Side-chain replacements in a nanobody designed against YkgD

The target is the transcriptional regulator YkgD from Enterobacteriaceae.

Target sequence, possibly a single domain: MDALSRLLMLNAPQGTIDKNCVLGSDWQLPHGAGELSVIRWHALTQGAAKLEMPTGEIFTLRPGNVVLLPQNSAHRLSHVDNESTCIVCGTLRLQHSARYFLTSLPETLFFSTG

Starting nanobody, numbered sequentially rather than by an antibody scheme: QVQLVESGGGLVQPGGRLRLSCAASGFTSSRYYNQWYRQSPGTERELVAAIYYDGDYIDYGDSVKGRFTISRDNAKTTVYLEMNSLKPEDTATYYCSALDKAGRYWGRGTQVTVSS

Computed backbone of the complex, before any changes:
């Protein structure tokens, strides 16, 4: 079990889950920078999305991909093609004592389930 | 090896102006996201302003919107915060922050005091 998993299991994080389903080829979902104690995450469930980080780094998200943003940095999600896209978005708020761990994590943690 | 050094803080009267600078060194490219945070004693750091690596997107905290301006000069590897119409509530230590794909970096801070 990695250090991030241990941190989350030992702390009782609180957060939100939003679900966004967008259609077509002309969409963009900007996200501003947020609180330093919050992890933002996105899980792609249908279609595809482009994730652009403020550093200019670009990721393509496909079904089964999950991205975590331990620094809660600004970013943008946008269309890749004309397919319907469904993205689950959410946050995890860590207790004060756990947020020191976040400062040592990369800007982006990218996971693929398949 | 990455270093961020703030300068330009000081004592100023309400309604005054200051320009903060953040000199960056040790980055291997211009691909880093710049931010200014501030902190008063007994509070958590709060976002003041942020700018993308290429200047394409800028964000401000609600309490400073319209009064502060962030800018970036890649040729000088320096980020600026122009602070106008300063209020006593703006008194804080101002920290420069940068974020690249490897993580977040902080400067040591510069003090801004707004008092008559």
């Amino acid at each position: 079990m990695d250090a991030l998993s241990r941190l989350l299991m030992l702390n009782a994080p609180q957060g939100t889950i939003d679900k966004n389903c967008v259609l077509g080829s002309d969409w963009q979902l900007p996200h501003g920078a947020g609180e330093l104690s919050v992890i933002r995450w996105h899980a792609l469930t249908q279609g595809a999305a482009k994730l652009e980080m403020p550093t200019g780094e670009i990721f393509t998200l496909r079904p089964g991909n999950v991205v975590l943003l331990p620094q809660n940095s600004a970013h943008r999600l946008s269309h890749v093609d004309n397919e319907s896209t469904c993205i689950v978005c959410g946050t995890l708020r860590l207790q004060h004592s756990a947020r020191y761990f976040l400062t040592s994590l990369p800007e982006t943690l990218f996971f693929s389930t398949g | 090896q990455v270093q961020l050094v703030e300068s330009g803080g000081g004592l100023v009267q309400p309604g005054g102006r200051l320009r903060l600078s953040c000199a960056a060194s040790g980055f291997t490219s211009s691909r880093y996201y710049n931010q200014w945070y501030r902190q008063s004693p007994g509070t958590e750091r709060e976002l003041v302003a942020a700018i993308y690596y290429d200047g394409d997107y800028i964000d401000y905290g609600d309490s400073v919107k319209g009064r502060f301006t962030i800018s970036r000069d890649n040729a000088k590897t320096t980020v600026y915060l122009e602070m106008n119409s300063l209020k006593p509530e703006d008194t804080a230590t101002y920290y420069c922050s940068a974020l690249d794909k490897a993580g977040r970096y902080w400067g040591r801070g510069t003090q801004v005091t707004v008092s008559s």

Every structure and outcome here comes from prediction, and no affinity has been measured.

What happens if the binder takes two replacements, tyrosine 33 to tryptophan in CDR1 and tyrosine 53 to proline in CDR2? It ranks lower than the starting design, which remains our reference, the best design so far. Tyr33 rests against the target's Pro54, Ser73 and Ala74, while Tyr53 makes a backbone hydrogen bond to that proline and lies against target Thr55 and Gly56. The variant cannot be placed reliably. Proline restricts the backbone and tryptophan needs more room, so either could be responsible.

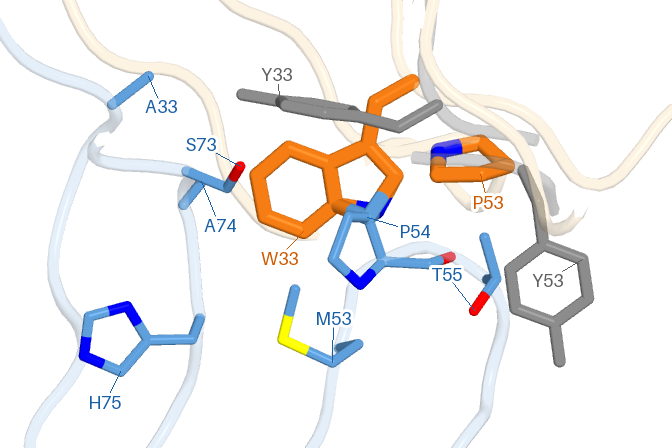
Tyrosine 33 to tryptophan and tyrosine 53 to proline, with old side chains gray, new ones orange, and target residues including Pro54 and Ala74 blue. Throughout, dashed lines are the polar contacts of just the one model drawn; the text counts only contacts that most of the models share.

How about tyrosine 52 to tryptophan in CDR2, with alanine 102 to tyrosine and arginine 104 to threonine in CDR3? This is a poorer predicted binder. In the reference, binder Tyr52 sits on target Pro54, binder Ala102 grazes target Leu105 and Pro106, and binder Arg104 hydrogen bonds to target Gln71. Threonine may be too short to keep those bonds, but with an uncertain structure and three replacements, we cannot assign blame.

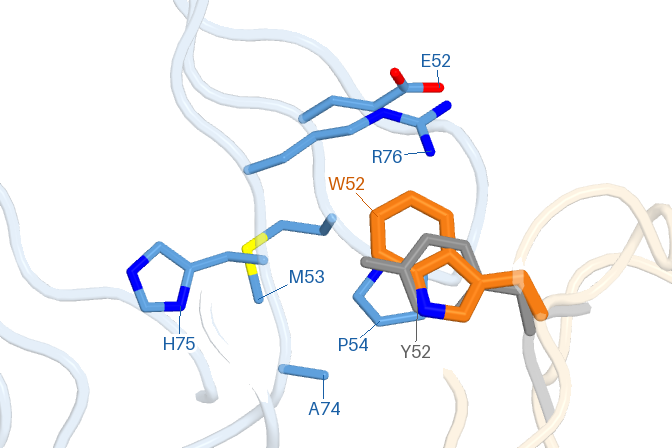
Tyrosine 52 to tryptophan, beside target Glu52, Pro54 and Arg76.

Does aspartate 59 to serine, alone in CDR2, make a difference? It is expected to reduce affinity. The binder's Asp59 only brushes target Gly32 and Ala33, and no dependable arrangement emerges for the variant. Serine removes a negative charge, but these contacts do not explain the decline.

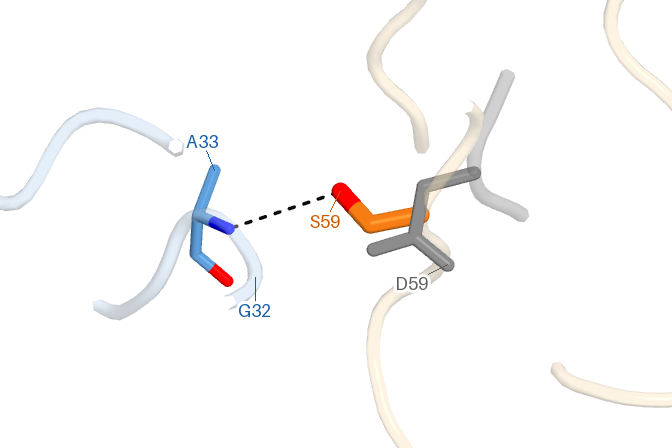
Aspartate 59 to serine, near target Gly32 and Ala33.

What would you expect from aspartate 56 to tyrosine, in the same loop? The design ranks lower. Asp56 has no lasting contact with the target, and the position of the tyrosine variant is unresolved. The cause is unclear, though evidently a residue without contacts is not always free to change.

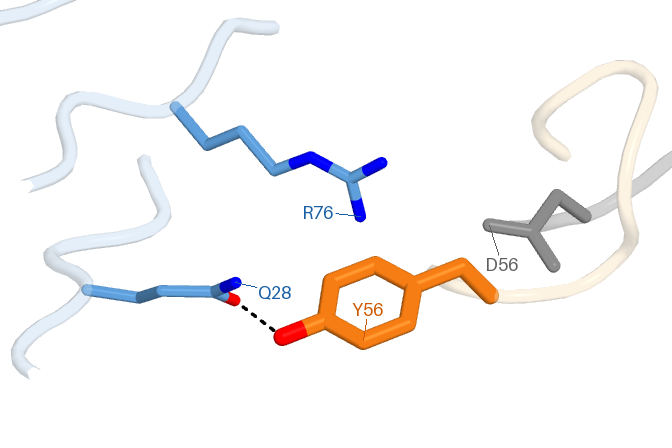
Aspartate 56 to tyrosine, with target Gln28 and Arg76.

Where does a round combining arginine 31 to tyrosine, tyrosine 33 to histidine and glycine 103 to proline land? It gives a poorer predicted binder. Arg31 in CDR1 skims target residues 55 to 57, and Gly103 in CDR3 skims target Leu105 and Pro106. The new complex is too uncertain to read. Histidine might cover the target's Pro54 less well than tyrosine does, or proline might distort CDR3.

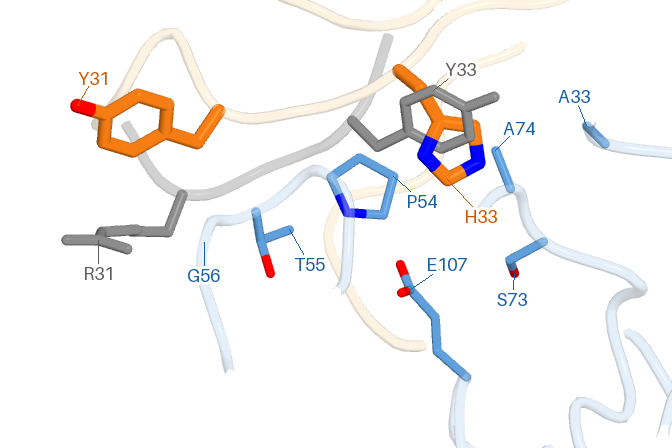
Tyrosine 33 to histidine and arginine 31 to tyrosine, near target Pro54, Thr55 and Gly56.

And arginine 31 to histidine, lysine 101 to tyrosine and glycine 103 to phenylalanine? Together they are expected to reduce affinity. Of the original residues, only Lys101 in CDR3 is firmly engaged, through a backbone hydrogen bond to target Glu107. Two new aromatic rings could reshape that loop, but there is no trustworthy structure to confirm it.

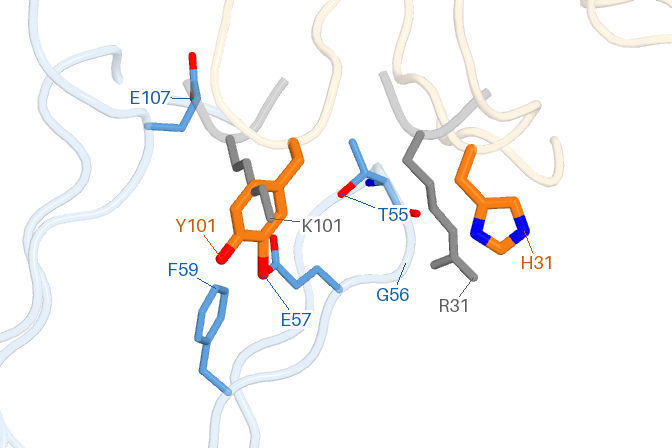
Lysine 101 to tyrosine and arginine 31 to histidine, with target Thr55, Glu57 and Glu107.

How does the binder fare with arginine 31 to glutamine, tyrosine 52 to phenylalanine and aspartate 100 to lysine? It ranks lower than the reference. Phenylalanine removes the hydroxyl from the ring that meets target Pro54, and lysine reverses a CDR3 charge at the fringe of target Thr55 and Glu107. The prediction settles on no clear binding mode, leaving the cause open.

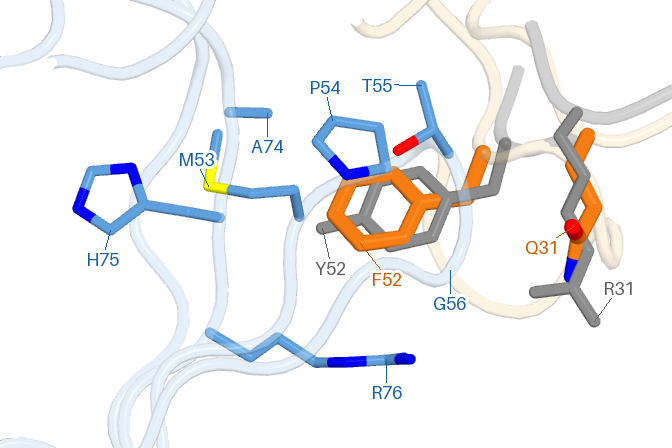
Tyrosine 52 to phenylalanine and arginine 31 to glutamine, near target Pro54, Thr55 and Ala74.

What follows from pairing tyrosine 52 to tryptophan with leucine 99 to serine in CDR3? The pair makes a better predicted binder and is carried into the new reference. Where Tyr52 meets only the target's Pro54, Trp52 spreads across its Glu52, Met53, Pro54, Ala74, His75 and Arg76. Binder Leu99, a nonpolar side chain against the polar target residues Gln71 and Glu107, gives way to a serine that hydrogen bonds to Glu107.

Nearby, binder Arg104 trades its hydrogen bonds with target Gln71 for one with Ser73 and a salt bridge with Glu107, while binder Tyr33 leaves that serine. Broader packing and a better polar match may both help. The same tryptophan appears in the lower-ranked second round, so its company matters.

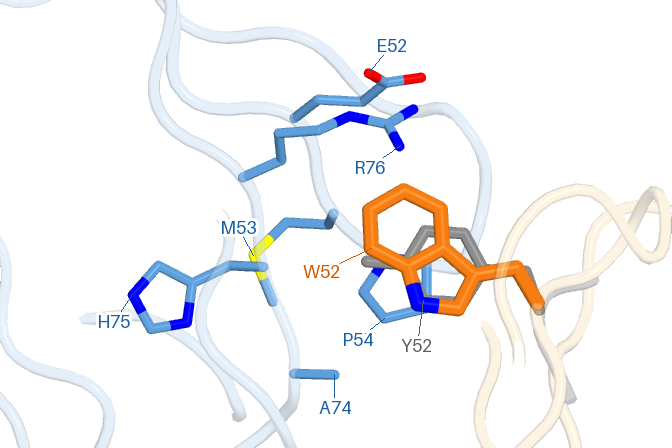
Tyrosine 52 to tryptophan, among target Glu52, Met53, Pro54, Ala74, His75 and Arg76.

What do arginine 31 to proline, aspartate 100 to threonine and arginine 104 to threonine do to this reference? They are expected to reduce affinity. Binder positions 31 and 100 have little contact to lose, but Thr104 keeps none of the arginine's links to target Gln71, Ser73 and Glu107. The nanobody shifts, gaining contacts through its Tyr32 and Asp54 while losing framework packing on target Leu36 and Ala33 and the backbone bond to Pro54. Arg104 may therefore help hold the orientation.

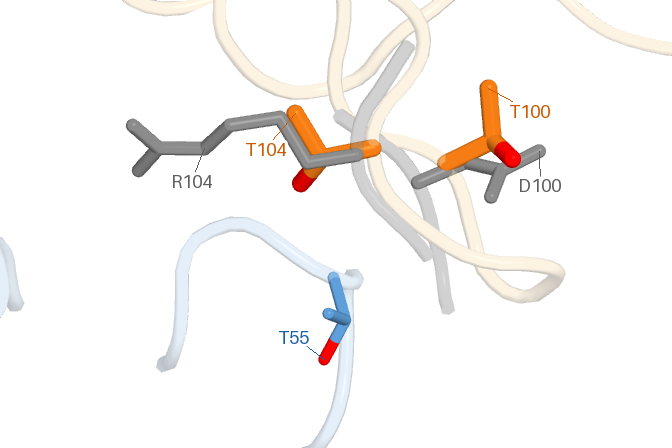
Arginine 104 to threonine and aspartate 100 to threonine, with target Thr55 and the old binder laid onto the new pose.

Which way do serine 30 to asparagine, asparagine 34 to leucine and tryptophan 52 to tyrosine move the design? It ranks lower. Neither CDR1 position engages the target steadily, before or after. Binder Tyr52, however, retains only target Pro54 from the patch that tryptophan covers. The smaller ring is the likeliest cause, though effects within CDR1 remain possible.

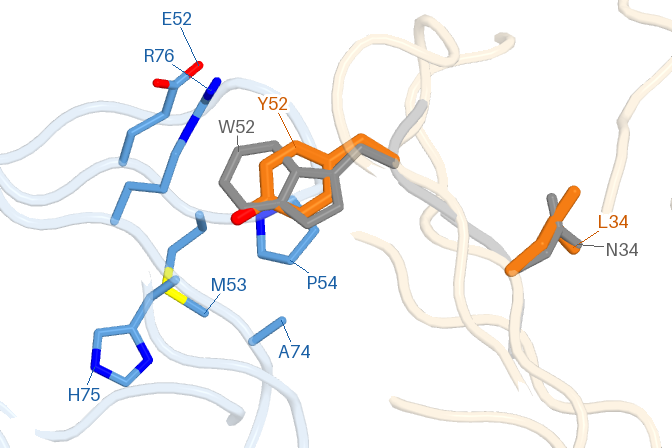
Tryptophan 52 to tyrosine and asparagine 34 to leucine, with target Pro54, His75 and Arg76.

What about tyrosine 57 to threonine, in CDR2? This replacement is expected to enhance affinity, and it joins the reference. The tyrosine makes only glancing contact with target Pro30, Gly32 and Arg76, whereas threonine hydrogen bonds to Arg76. With nothing else replaced, the credit belongs here, probably because the shorter side chain puts a hydroxyl where the arginine can reach it.

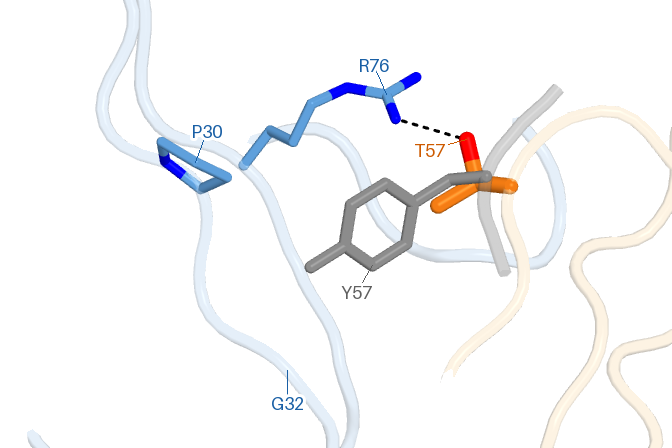
Tyrosine 57 to threonine, beside target Pro30, Gly32 and Arg76.

How does aspartate 59 to phenylalanine compare? The result is a poorer predicted binder. The ring does settle against target Gly32, and binder Tyr33 gains contacts with target Thr55 and Glu107. But binder Trp52 loses its packing against target Ala74, as does binder Ser99 against Glu107. Since serine also fares worse here, the position may prefer an acidic group.

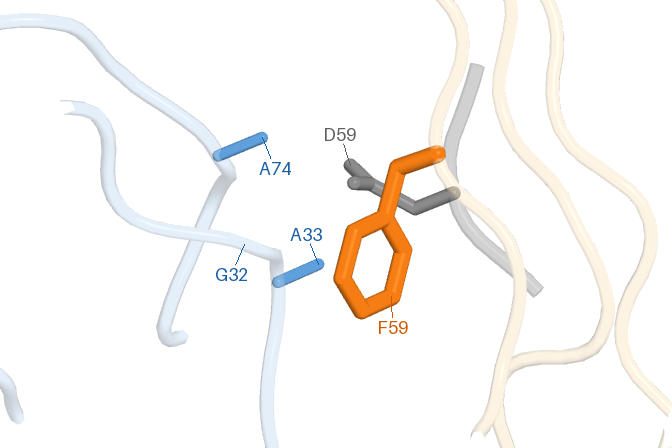
Aspartate 59 to phenylalanine, near target Gly32, Ala33 and Ala74.

What is your guess for tyrosine 32 to leucine, aspartate 59 to glutamate and lysine 101 to threonine? This design ranks higher, and all three replacements enter the reference. Glu59, one carbon longer than aspartate, lies against target Gly32 and hydrogen bonds to the backbone of Ala33. Binder Leu32 gives up a faint contact with target Thr55, and binder Thr101 rests on target Glu57 as the lysine does before it.

There are apparent costs: binder Arg104 loses its bond to target Ser73, and framework Glu44 comes near the like-charged target Glu35. Glutamate's extra reach plausibly outweighs them, although this round does not isolate it.

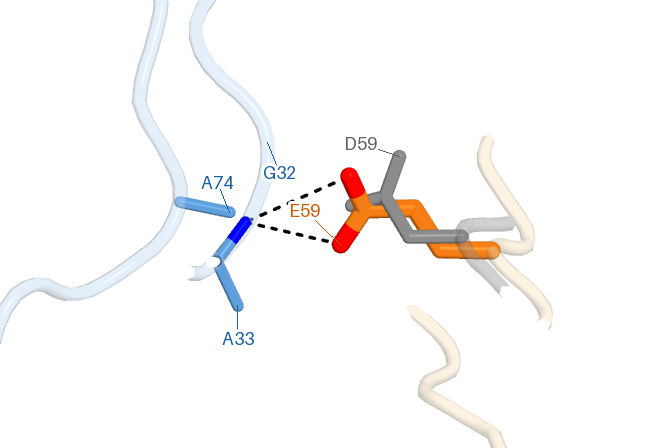
Aspartate 59 to glutamate, near target Gly32, Ala33 and Ala74.

What if two aromatic residues change, tyrosine 33 to phenylalanine and tryptophan 52 to tyrosine? Affinity is expected to fall. Both new rings touch target Pro54 and Ala74, but the tryptophan's contacts with target Glu52, Met53, His75 and Arg76 disappear. Binder Thr57 also loses its bond to Arg76, though binder Arg104 gains one to the backbone of target Gln71. Shrinking residue 52 is again the natural suspect.

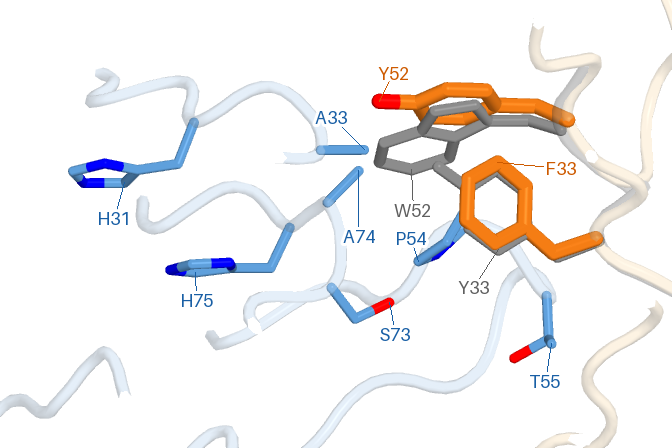
Tryptophan 52 to tyrosine and tyrosine 33 to phenylalanine, around target Pro54, Ala74 and His75.

Where do arginine 31 to tyrosine, threonine 101 to valine and arginine 104 to phenylalanine leave us? With a far poorer predicted binder, whose placement is uncertain. In the reference, binder Arg31 is peripheral, Thr101 meets target Glu57, and Arg104 lies along target Gln71 and pairs its charge with Glu107. Phenylalanine cannot form that salt bridge, which may account for much of the drop.

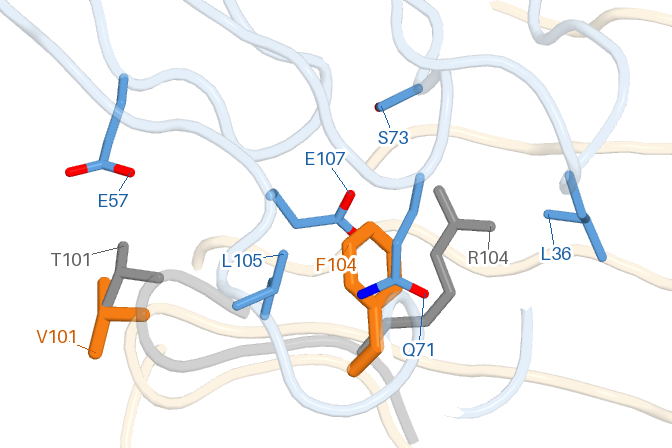
Arginine 104 to phenylalanine and threonine 101 to valine, laid onto the earlier design's pose near target Glu57, Gln71 and Glu107.

What comes of tyrosine 33 to arginine with arginine 104 to asparagine? The variant ranks far lower, and its contacts cannot be predicted with confidence. A flexible, charged chain replaces the ring on target Pro54, and a short, neutral one replaces the partner of target Glu107. Both look like chemical mismatches, but their shares cannot be separated.

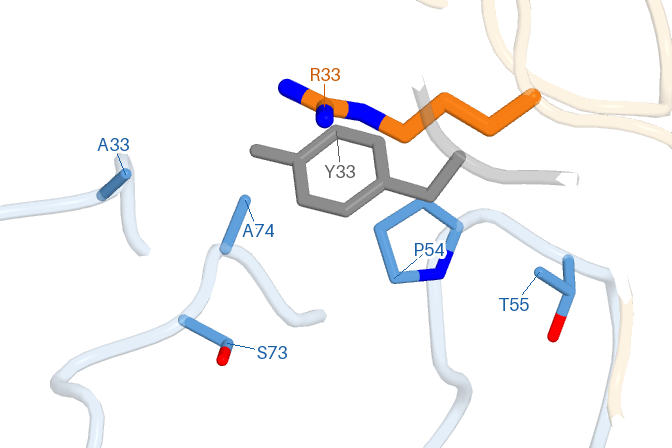
Tyrosine 33 to arginine, beside target Pro54, Ser73 and Ala74.

How do tyrosine 33 to methionine and glutamate 59 to aspartate perform? They are expected to reduce affinity. Methionine still lies on target Pro54, but aspartate loses the backbone bond to target Ala33 and scarcely reaches Gly32. New contacts from binder Leu47 to target Ala33 and binder Arg104 to target Gln71 do not compensate. This fits a need for length at position 59, though methionine may contribute.

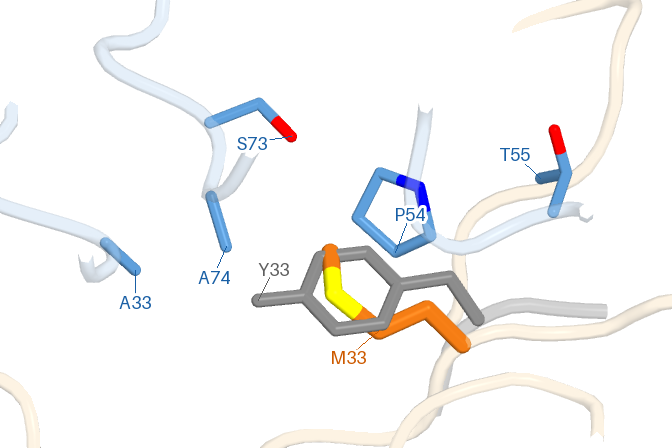
Tyrosine 33 to methionine, beside target Pro54, Thr55 and Ala74.

And if tyrosine 33 to methionine comes with serine 99 to asparagine and threonine 101 to proline? That combination is a poorer predicted binder. Met33 keeps target Pro54 and Asn99 still hydrogen bonds to target Glu107, but the serine's packing there is gone and Pro101 only skirts target Glu57. Binder Arg104 also leaves target Gln71. Looser CDR3 packing may outweigh the hydrogen bonds that binder Arg31 and Arg104 gain to target Thr55 and Ser73, respectively.

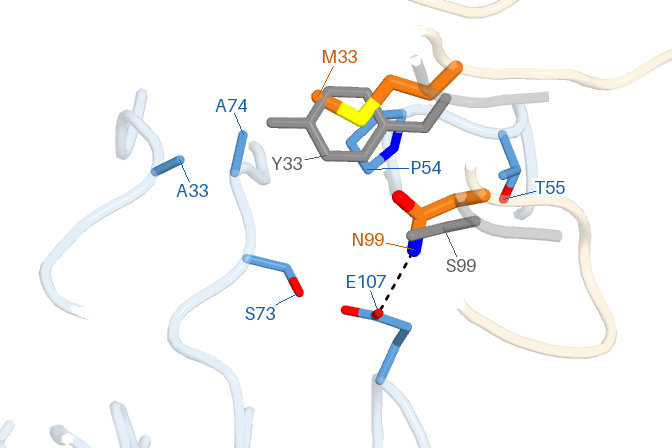
Tyrosine 33 to methionine and serine 99 to asparagine, with target Pro54 and Glu107.

What does threonine 101 to tyrosine do by itself? The ranking is essentially unchanged, and the reference keeps threonine. Tyrosine touches target Glu57 more lightly than threonine does, suggesting that close packing at this spot is not crucial.

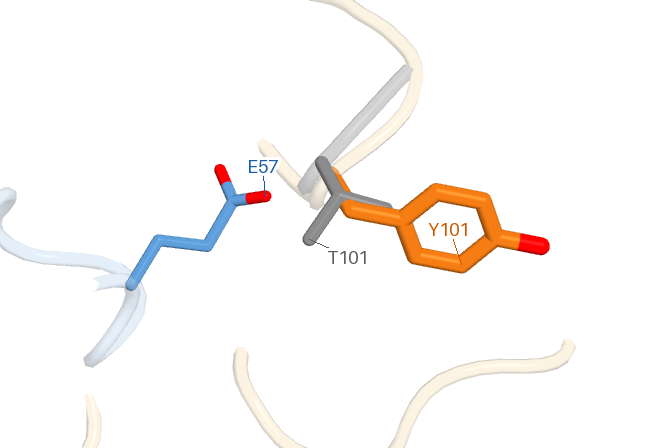
Threonine 101 to tyrosine, next to target Glu57.

The best design overall is therefore the one from the thirteenth round, a far better predicted binder than the start, with a confidently modelled interface. It carries tyrosine 32 to leucine, tyrosine 52 to tryptophan, tyrosine 57 to threonine, aspartate 59 to glutamate, leucine 99 to serine and lysine 101 to threonine.

Its sequence is: QVQLVESGGGLVQPGGRLRLSCAASGFTSSRLYNQWYRQSPGTERELVAAIWYDGDTIEYGDSVKGRFTISRDNAKTTVYLEMNSLKPEDTATYYCSASDTAGRYWGRGTQVTVSS

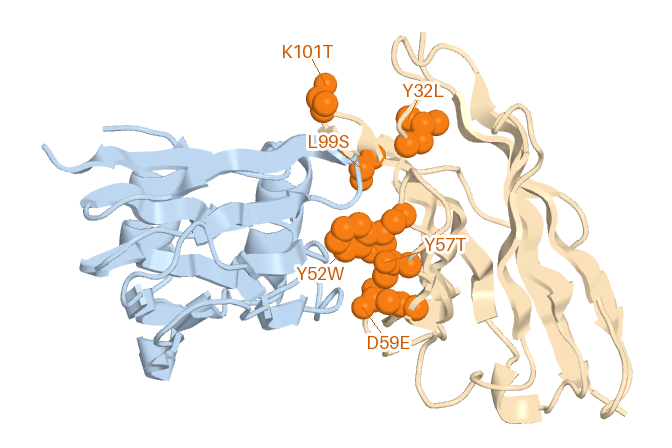
The whole final complex, with the target pale blue, the binder pale orange and side chains that differ from the start as orange spheres.

So what does YkgD want from a binder? The predictions favor aromatic cover around the target's Pro54: a broad tryptophan at binder position 52, flanked by Tyr33 and by Tyr53 with its backbone hydrogen bond. Around this, they favor polar side chains of suitable length, with threonine at 57 for target Arg76 and glutamate at 59 for the backbone of target Ala33. The target's Glu107 appears best served by a small hydrogen-bonding residue at binder position 99 and a positively charged arginine at 104. The framework contributes too, although these positions are never varied: its Tyr37, Arg45 and Trp106 gather around target Leu36, and its Glu44 forms a salt bridge with target Arg99.

The predictions disfavor shrinking the binder's Trp52, shortening or neutralizing the acid at 59, and putting tyrosine at 56. Every design that replaces its Tyr33 or Arg104 also ranks lower, though always alongside other replacements, so keeping them is a well-supported inference rather than an isolated result.